# Nanobody mutations against a bacterial putative zinc ribbon domain-containing protein

Target sequence: MSYAYCQSCARVIHNPRDLGTEADGSLNRDFCRRCYAEGCFTEPRLTRRQIISRIVPLWMKENNLTYREALVDVNHFISGLRRWQTHKTWT

Starting nanobody, numbered sequentially along the chain: QVQLVESGGGLVQAGGSLRLSCAASGFTFEVWRMEWYRQAPGKEREGVASIRPAGHGTRYADSVKGRFTISRDNAKNTVYLQMNSLKPEDTAVYYCNVKVLEGLYSISKYWGQGTQVTVSA

Predicted complex (target, then binder):
């Protein structure tokens, strides 16, 4: 069964075993297991700024883009992920 | 799984037009940049055109500017390449491509099977 994609890392989740878990072991369908386990994000202090700084150079190289062009792309897809939306606190 | 399926190739005389389509599935199409590449016999695969997720922000190789137009229909998960004023040097296999971030750590690249475009003098 195919699921949408992880709202933290954008990975497509194809298998229920790759879904995140709550503290009681139940499945979380918004996040993958690498990002969310036992009711918590696996990297809870990771910030939007840190994610952007990690991705932008990679995206520039792979798509032959300037820094500004890559920043636009990266911000676009990050803003589509619920974990990284700035006006919302994830609980 | 990610699938990209190109169509619309064929034989056309110089000066003619063709429209290529790429049907996409197995990923969140509307989030990612889509691209067309081509590979002529004996040459390396080269980028032709790219388009941002929202359909704005297009880029073209200098050799095709003014003649080719990339577009997308996010409701149909399809990207298009309108090729006008075709020249024999446009003869190549044309490939649809998407690059996606894999868990925000690396980029995975996916290619279609290609569609042959042949432009006769």
């Amino acid at each position: 069964m195919s699921y949408a994609y992880c709202q933290s890392c954008a990975r497509v989740i194809h298998n229920p075993r790759d879904l995140g878990t709550e503290a009681d072991g139940s499945l979380n369908r918004d996040f993958c297991r690498r990002c969310y386990a036992e009711g918590c994000f696996t990297e809870p202090r990771l910030t939007r700024r840190q994610i952007i700084s990690r991705i932008v150079p990679l995206w520039m190289k792979e798509n032959n883009l300037t820094y500004r062009e890559a920043l636009v792309d990266v911000n676009h897809f990050i803003s589509g992920l619920r974990r990284w939306q700035t006006h919302k606190t994830w609980t | 799984q990610v699938q990209l399926v190109e169509s619309g190739g064929g034989l056309v005389q110089a000066g003619g037009s063709l429209r290529l389509s790429c049907a996409a599935s197995g990923f969140t199409f509307e989030v990612w940049r889509m691209e067309w590449y081509r590979q002529a016999p004996g040459k390396e695969r080269e980028g032709v055109a790219s388009i941002r997720p929202a359909g704005h922000g297009t880029r073209y190789a200098d050799s095709v500017k003014g003649r080719f137009t990339i577009s997308r229909d996010n409701a149909k998960n399809t990207v298009y390449l309108q090729m006008n004023s075709l020249k024999p040097e446009d003869t190549a296999v044309y490939y649809c491509n998407v690059k996606v971030l894999e868990g925000l750590y690396s980029i995975s690249k996916y290619w279609g099977q290609g569609t042959q475009v042949t432009v006769s003098a």

All structures and binding effects described here were predicted by computation, and none was measured experimentally.

## 1. Ile107Trp

The first candidate enlarged Ile107 in the nanobody's CDR3, which packed against Leu58, Trp59 and Glu62 on a target helix. The mutation was predicted to destabilize the complex. No reliable binding mode emerged, suggesting that the indole ring was too bulky for this site.

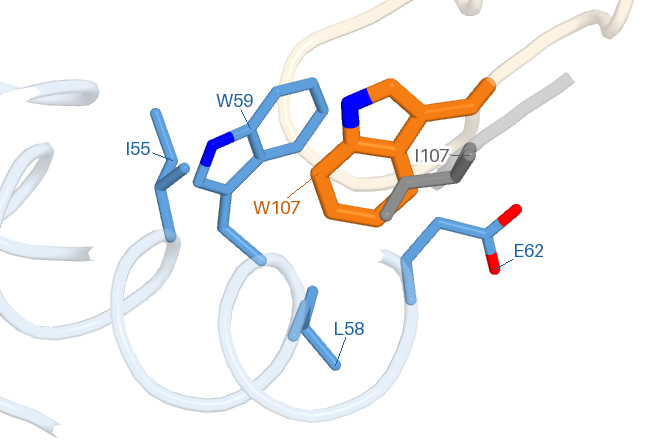
Ile107Trp beside target Ile55, Leu58, Trp59 and Glu62, with the old side chain gray, the new one orange and target residues blue. Each close-up shows one of several predicted models, with close polar atoms joined by dashes; the description keeps to bonds found in a majority of the models.

## 2. Lys99Trp, Leu101Phe, Gly103Leu and Lys109Arg

In CDR3, Lys99 packed against target Glu62 and Lys109 formed a salt bridge with it, while Leu101 met target Ile55 and Phe77, and Gly103 grazed Cys9 and Arg11. Predicted affinity fell sharply when all four were replaced. The complex could not be modelled with confidence, perhaps because the added bulk crowded the loop.

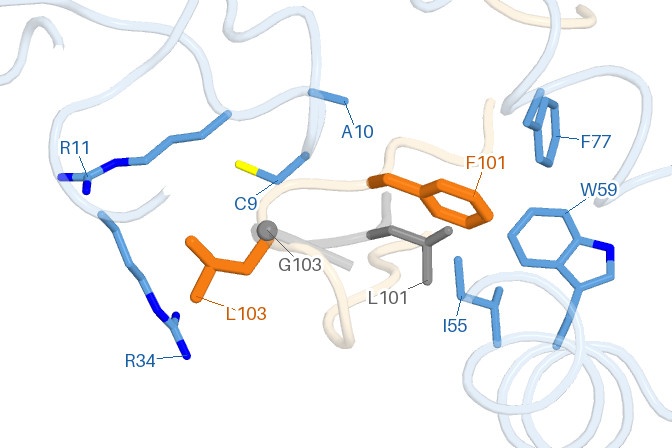
Leu101Phe and Gly103Leu with target Cys9, Arg11, Ile55 and Phe77.

## 3. Pro53Thr, Glu102Trp and Ser106Val

Pro53 in CDR2 rested on target His76, whereas Glu102 and Ser106 in CDR3 only brushed target Arg11 and Leu58, respectively. This candidate was predicted to be damaging. Yet Thr53 added a hydrogen bond to His76, and Trp102 covered target Tyr5, Ala10, Arg11 and Val12. Although Val106 made no lasting contact, the contacts did not explain the decline.

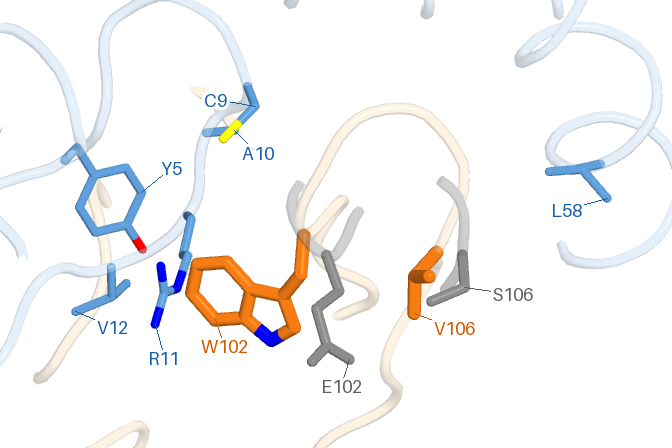
Glu102Trp and Ser106Val with target Tyr5, Ala10, Arg11, Val12 and Leu58.

## 4. Val31Gly, Arg52Lys and Ile107Gly

Val31 in CDR1 packed against target Phe77, Arg52 in CDR2 lay at the edge of target Asp73, and Ile107 covered the helix around Trp59. Together the mutations were predicted to destabilize the complex severely, leaving its arrangement uncertain. The two glycines probably removed useful hydrophobic packing and loosened their loops.

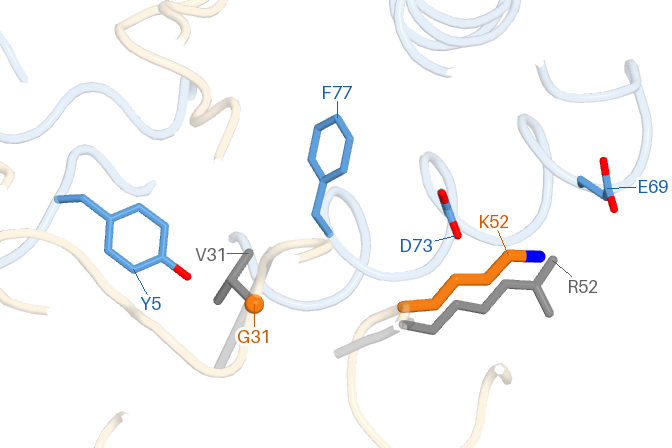
Arg52Lys and Val31Gly, overlaid on the earlier pose, with target Tyr5, Glu69, Asp73 and Phe77.

## 5. Arg52Lys, Lys99Phe and Leu101Tyr

This candidate shortened Arg52, near target Asp73, and put aromatic rings in place of Lys99, against target Glu62, and Leu101, against Ile55 and Phe77. A large fall in affinity was predicted. No dependable pose was found; losing a positive charge beside Glu62 may have contributed, but the mutations could not be judged separately.

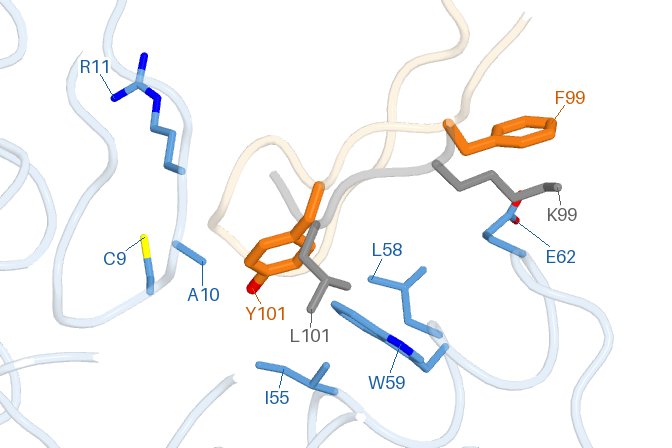
Leu101Tyr and Lys99Phe with target Cys9, Ile55, Leu58, Trp59 and Glu62.

## 6. Gly103Leu

Gly103, in marginal contact with target Cys9 and Arg11, was now mutated alone. Leucine was predicted to be damaging. It reached target Arg34, and the nanobody's Arg52 gained packing against Val72, so the cost may have lain in the loop, where glycine permits backbone angles that leucine disfavors.

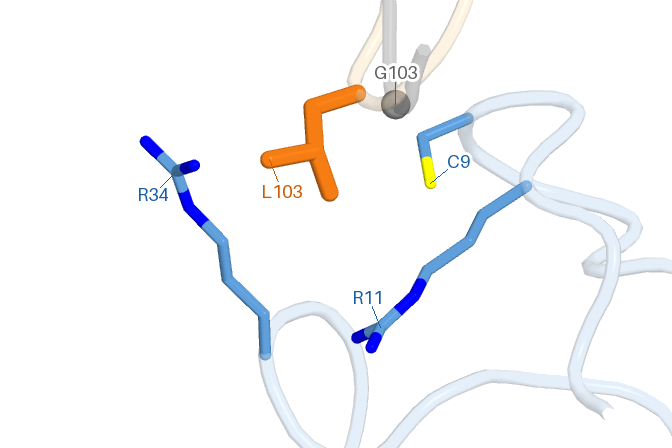
Gly103Leu with target Cys9, Arg11 and Arg34.

## 7. Leu101Pro, Gly103Leu, Leu104Tyr and Lys109Arg

Gly103Leu was combined with mutations at Leu101, which met target Ile55 and Phe77, Leu104, which met Cys9 and Ile51, and Lys109, the partner of Glu62. Predicted affinity fell, and the nanobody could not be placed reliably. Gly103Leu had already been unfavorable alone, and proline may have distorted CDR3 further.

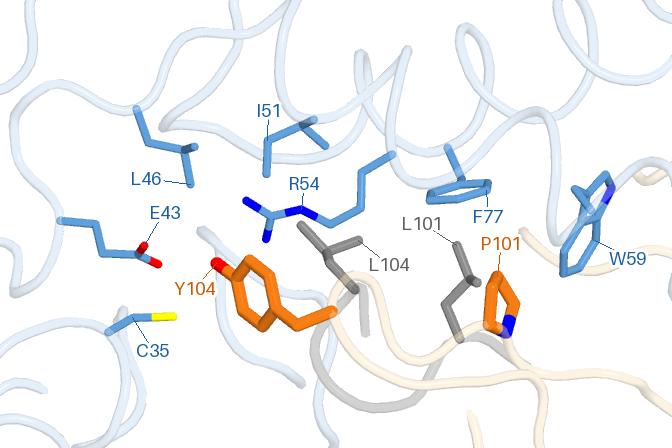
Leu104Tyr and Leu101Pro, superimposed on the earlier pose, with target Ile51, Arg54, Trp59 and Phe77.

## 8. Pro53Ala

Alanine replaced the CDR2 proline that packed against target His76. The mutation was predicted to stabilize the complex, and this candidate became the best design so far. Ala53 hardly reached His76, but the nanobody's Arg52 and Arg59 gained packing against target Val72 and Glu69, respectively. Removing the rigid ring may have let CDR2 settle along that helix.

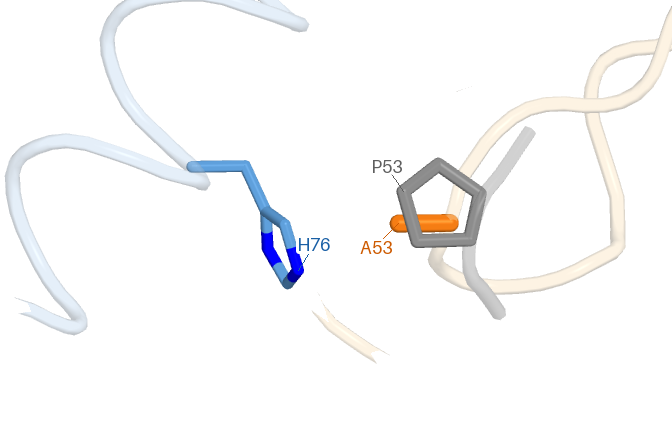
Pro53Ala beside target His76.

## 9. Thr28Ile

On the Ala53 background, isoleucine replaced Thr28 in CDR1, which lay against target Tyr5. The change was predicted to be damaging. Ile28 kept Tyr5 and also reached target Tyr3, so lost packing was not the evident cause; the site may prefer a smaller, polar side chain.

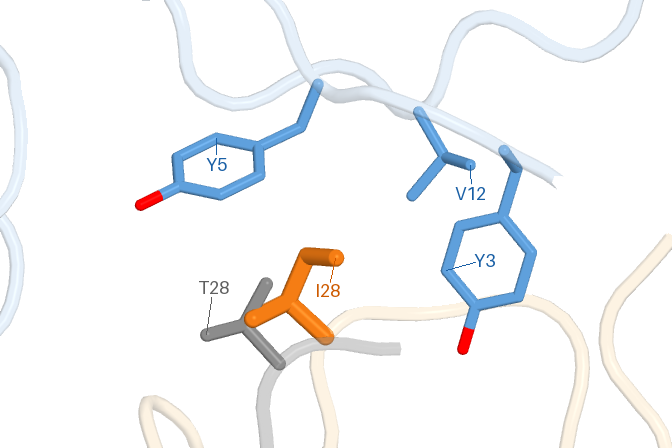
Thr28Ile with target Tyr3, Tyr5 and Val12.

## 10. Ala53Pro, Lys99Pro and Leu101Phe

Ala53, just touching target His76, reverted to proline, alongside mutations at Lys99, against target Glu62, and Leu101, against Ile55 and Phe77. Predicted affinity dropped steeply. Pro53 regained its packing on His76, Pro99 met target Trp59, and Phe101 added Leu58 and Trp59. However, neither Pro99 nor Lys109 now engaged Glu62, which, together with undoing Pro53Ala, may have outweighed the extra packing.

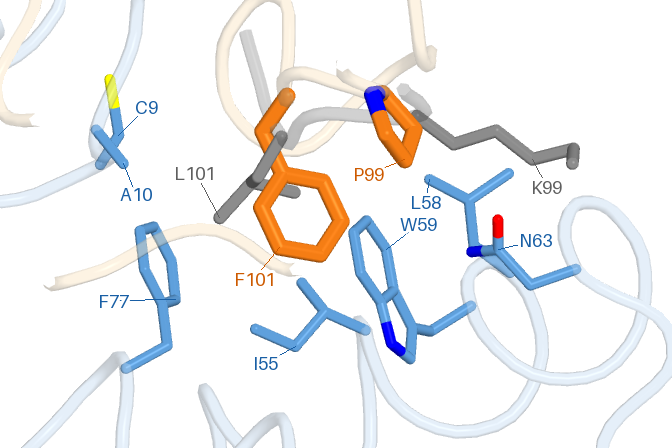
Leu101Phe and Lys99Pro with target Ile55, Leu58, Trp59 and Phe77.

## 11. Val31Tyr

Val31, the CDR1 contact with target Phe77, became tyrosine. The mutation was predicted to be tolerated, with no clear gain, and was not kept. Tyr31 retained Phe77, added target Tyr5 and Gly80, and hydrogen-bonded to the Gly80 backbone. Lost packing between the nanobody's Arg59 and target Glu69 may have offset these additions.

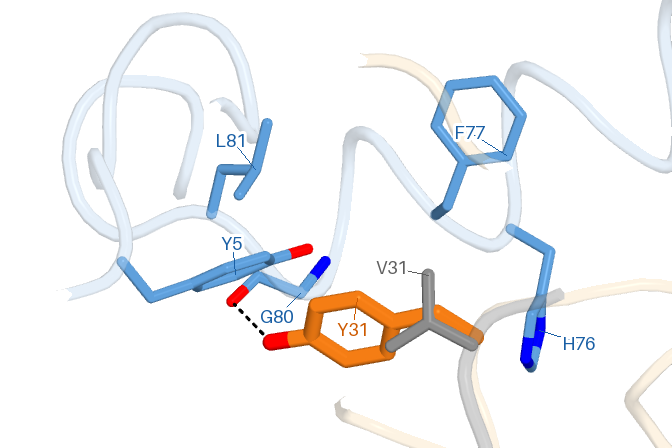
Val31Tyr with target Tyr5, Phe77 and Gly80.

## 12. Thr28Ser, Glu30Leu and Lys109Pro

Thr28 rested on target Tyr5, Glu30 in CDR1 skimmed His76, and Lys109 paired with Glu62. Their joint replacement was predicted to destabilize the complex. Ser28 kept Tyr5 and the Leu30 backbone hydrogen-bonded to His76, but Pro109 had no steady partner. The lost salt bridge or a backbone constraint from proline could have contributed.

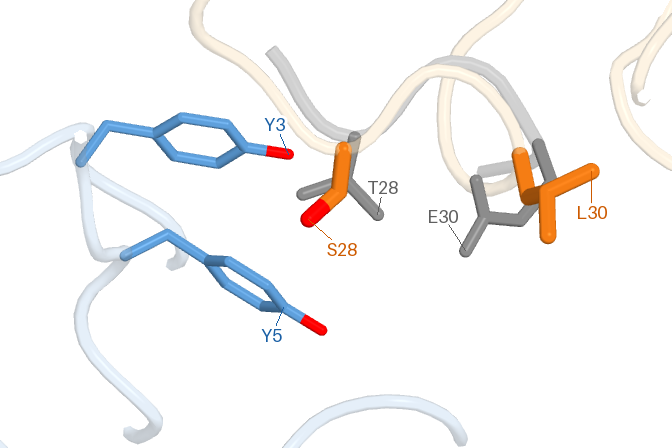
Thr28Ser and Glu30Leu with target Tyr3 and Tyr5.

## 13. Glu102Gln, Leu104Val, Ile107Leu and Lys109Glu

In CDR3, Glu102 grazed target Cys9 and Arg11, Leu104 packed against Cys9 and Ile51, Ile107 covered Leu58, Trp59 and Glu62, and Lys109 bridged to Glu62. Predicted affinity rose, and all four mutations entered the best design so far.

Gln102 stayed peripheral, Val104 met target Ile51, Arg54 and Ile55, and Leu107 kept Trp59 and Glu62. Glu109 made no persistent contact, so the salt bridge was dispensable in this setting. Elsewhere, Leu101 gained target Trp59, and the backbones of Gly26 and Phe27 in CDR1 hydrogen-bonded to target His14 and Tyr3, respectively. The nanobody may have become better seated overall, though no single mutation could be credited.

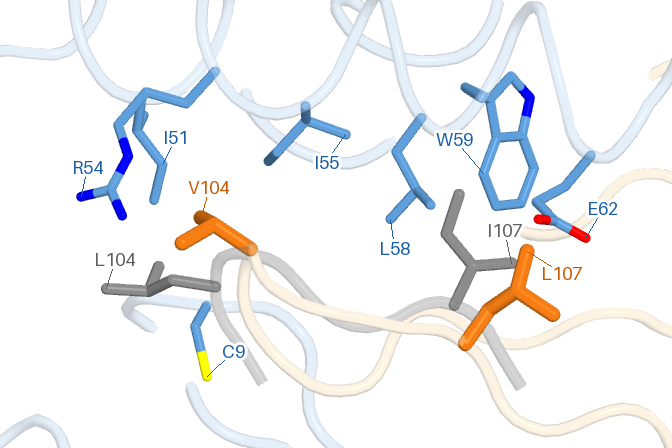
Leu104Val and Ile107Leu with target Ile51, Arg54, Ile55, Leu58, Trp59 and Glu62.

## 14. Leu107Glu

Glutamate replaced the newly introduced Leu107, which lay against target Trp59 and Glu62. This was predicted to be severely damaging, and no credible pose remained. A carboxylate here would probably be partly buried against Trp59 and repelled by Glu62.

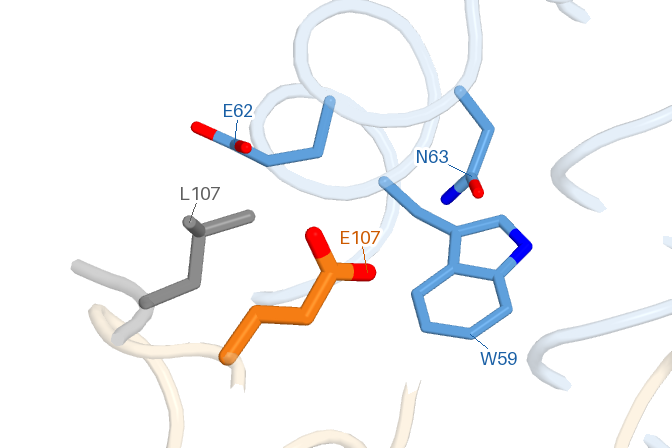
Leu107Glu with target Trp59, Glu62 and Asn63.

## 15. Leu101Tyr, Tyr105Ser and Leu107Ile

Leu101 now packed against target Ile55, Trp59 and Phe77, Tyr105 brushed Arg54 and Leu58, and Leu107 touched Trp59 and Glu62. This combination was predicted to be advantageous and became the best design so far.

Tyr101 spanned target Cys9, Ile55, Leu58 and Phe77, Ile107 recovered Leu58, and Ser105 stayed marginal. Fuller coverage of this hydrophobic patch may have outweighed losses such as Val104's packing on target Ile51 and Arg54. Tyr101 had also appeared in candidate 5, so the fall predicted there probably reflected its accompanying mutations or background.

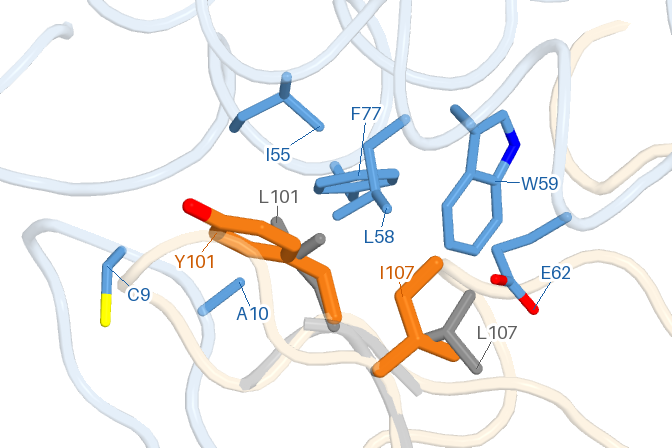
Leu101Tyr and Leu107Ile with target Cys9, Ile55, Leu58, Trp59, Glu62 and Phe77.

## 16. Glu30His

Glu30, by now hydrogen-bonded through its backbone to target His76, became histidine. Predicted affinity was essentially unchanged, and glutamate was retained. The bond persisted, as expected for a main-chain interaction. The nanobody's Ala53 and Arg59 gained packing on target His76 and Leu65, respectively, perhaps balancing the loss of Arg52's salt bridge to Asp73.

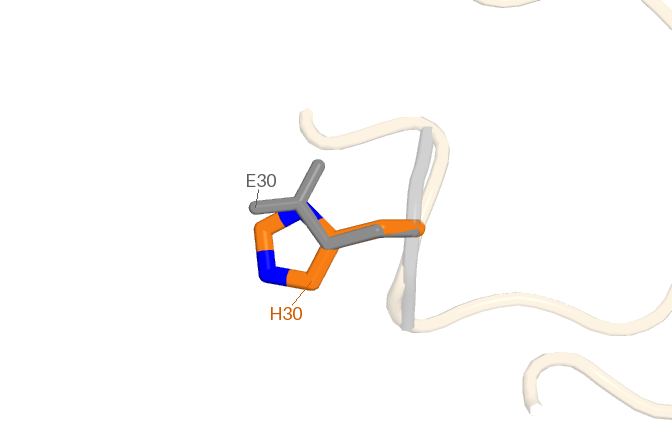
Glu30His, with no target residue near enough to be drawn.

## 17. Phe27Trp, Tyr101Pro, Ser106Tyr and Ile107Leu

Phe27 bonded through its backbone to target Tyr3, Tyr101 and Ile107 covered the patch around Leu58, and Ser106 grazed that leucine. The candidate was predicted to destabilize the complex greatly and yielded no trustworthy pose. Leu107 had been accommodated before, making the loss of the broad Tyr101 ring to proline a more plausible cause, although the two added aromatics could also have mattered.

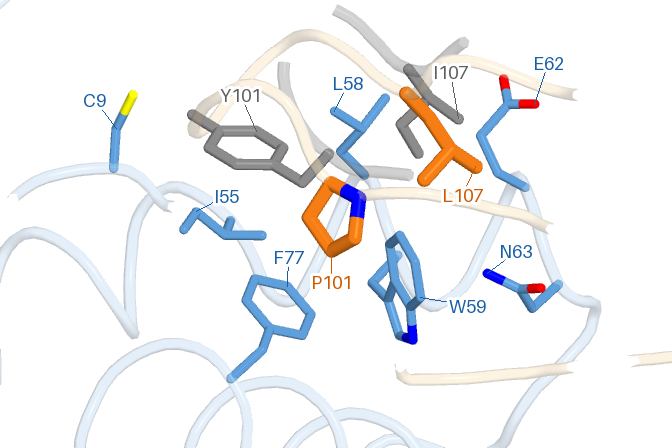
Tyr101Pro and Ile107Leu, laid over the earlier pose, with target Cys9, Ile55, Leu58, Trp59, Glu62 and Phe77.

## The resulting design and the target's preferences

Candidate 15 was the best overall, with a confidently modelled interface and a predicted affinity far above that of the starting nanobody. It carried Pro53Ala, Leu101Tyr, Glu102Gln, Leu104Val, Tyr105Ser and Lys109Glu.

Final sequence: QVQLVESGGGLVQAGGSLRLSCAASGFTFEVWRMEWYRQAPGKEREGVASIRAAGHGTRYADSVKGRFTISRDNAKNTVYLQMNSLKPEDTAVYYCNVKVYQGVSSISEYWGQGTQVTVSA

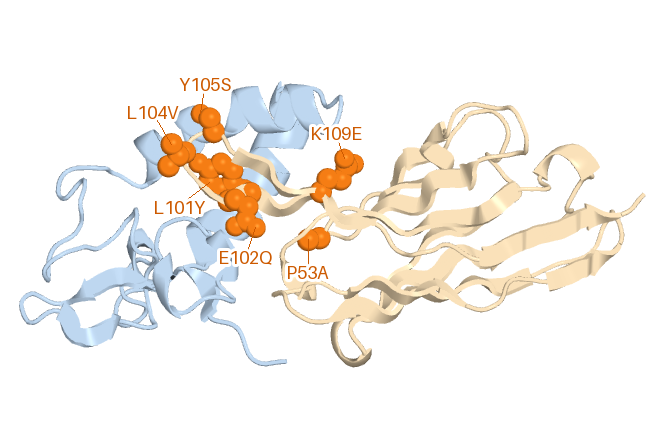
The whole final complex, with the target pale blue, the nanobody pale orange and side chains that differ from the start as orange spheres.

The predictions favored hydrophobic coverage of target Ile55, Leu58, Trp59 and Phe77, supplied by the nanobody's Val31, Trp32, Tyr101 and Ile107. Position 107 suited isoleucine or leucine, position 101 accommodated leucine or tyrosine, and position 31 accepted valine or tyrosine.

Around this core, the nanobody's Arg33 and Arg52 paired with target Asp73, and Arg59 with Glu69. Lys99 lay against target Glu62, and every candidate replacing it fared much worse in prediction, though always with other mutations present. CDR1 contributed backbone hydrogen bonds and one from Thr28 to target Tyr3.

Single mutations supported alanine over proline at 53, glycine over leucine at 103 and threonine over isoleucine at 28. The predictions argued against tryptophan or glutamate at 107 and, less directly, against new prolines in CDR3 or bulk added merely to reach more of the target.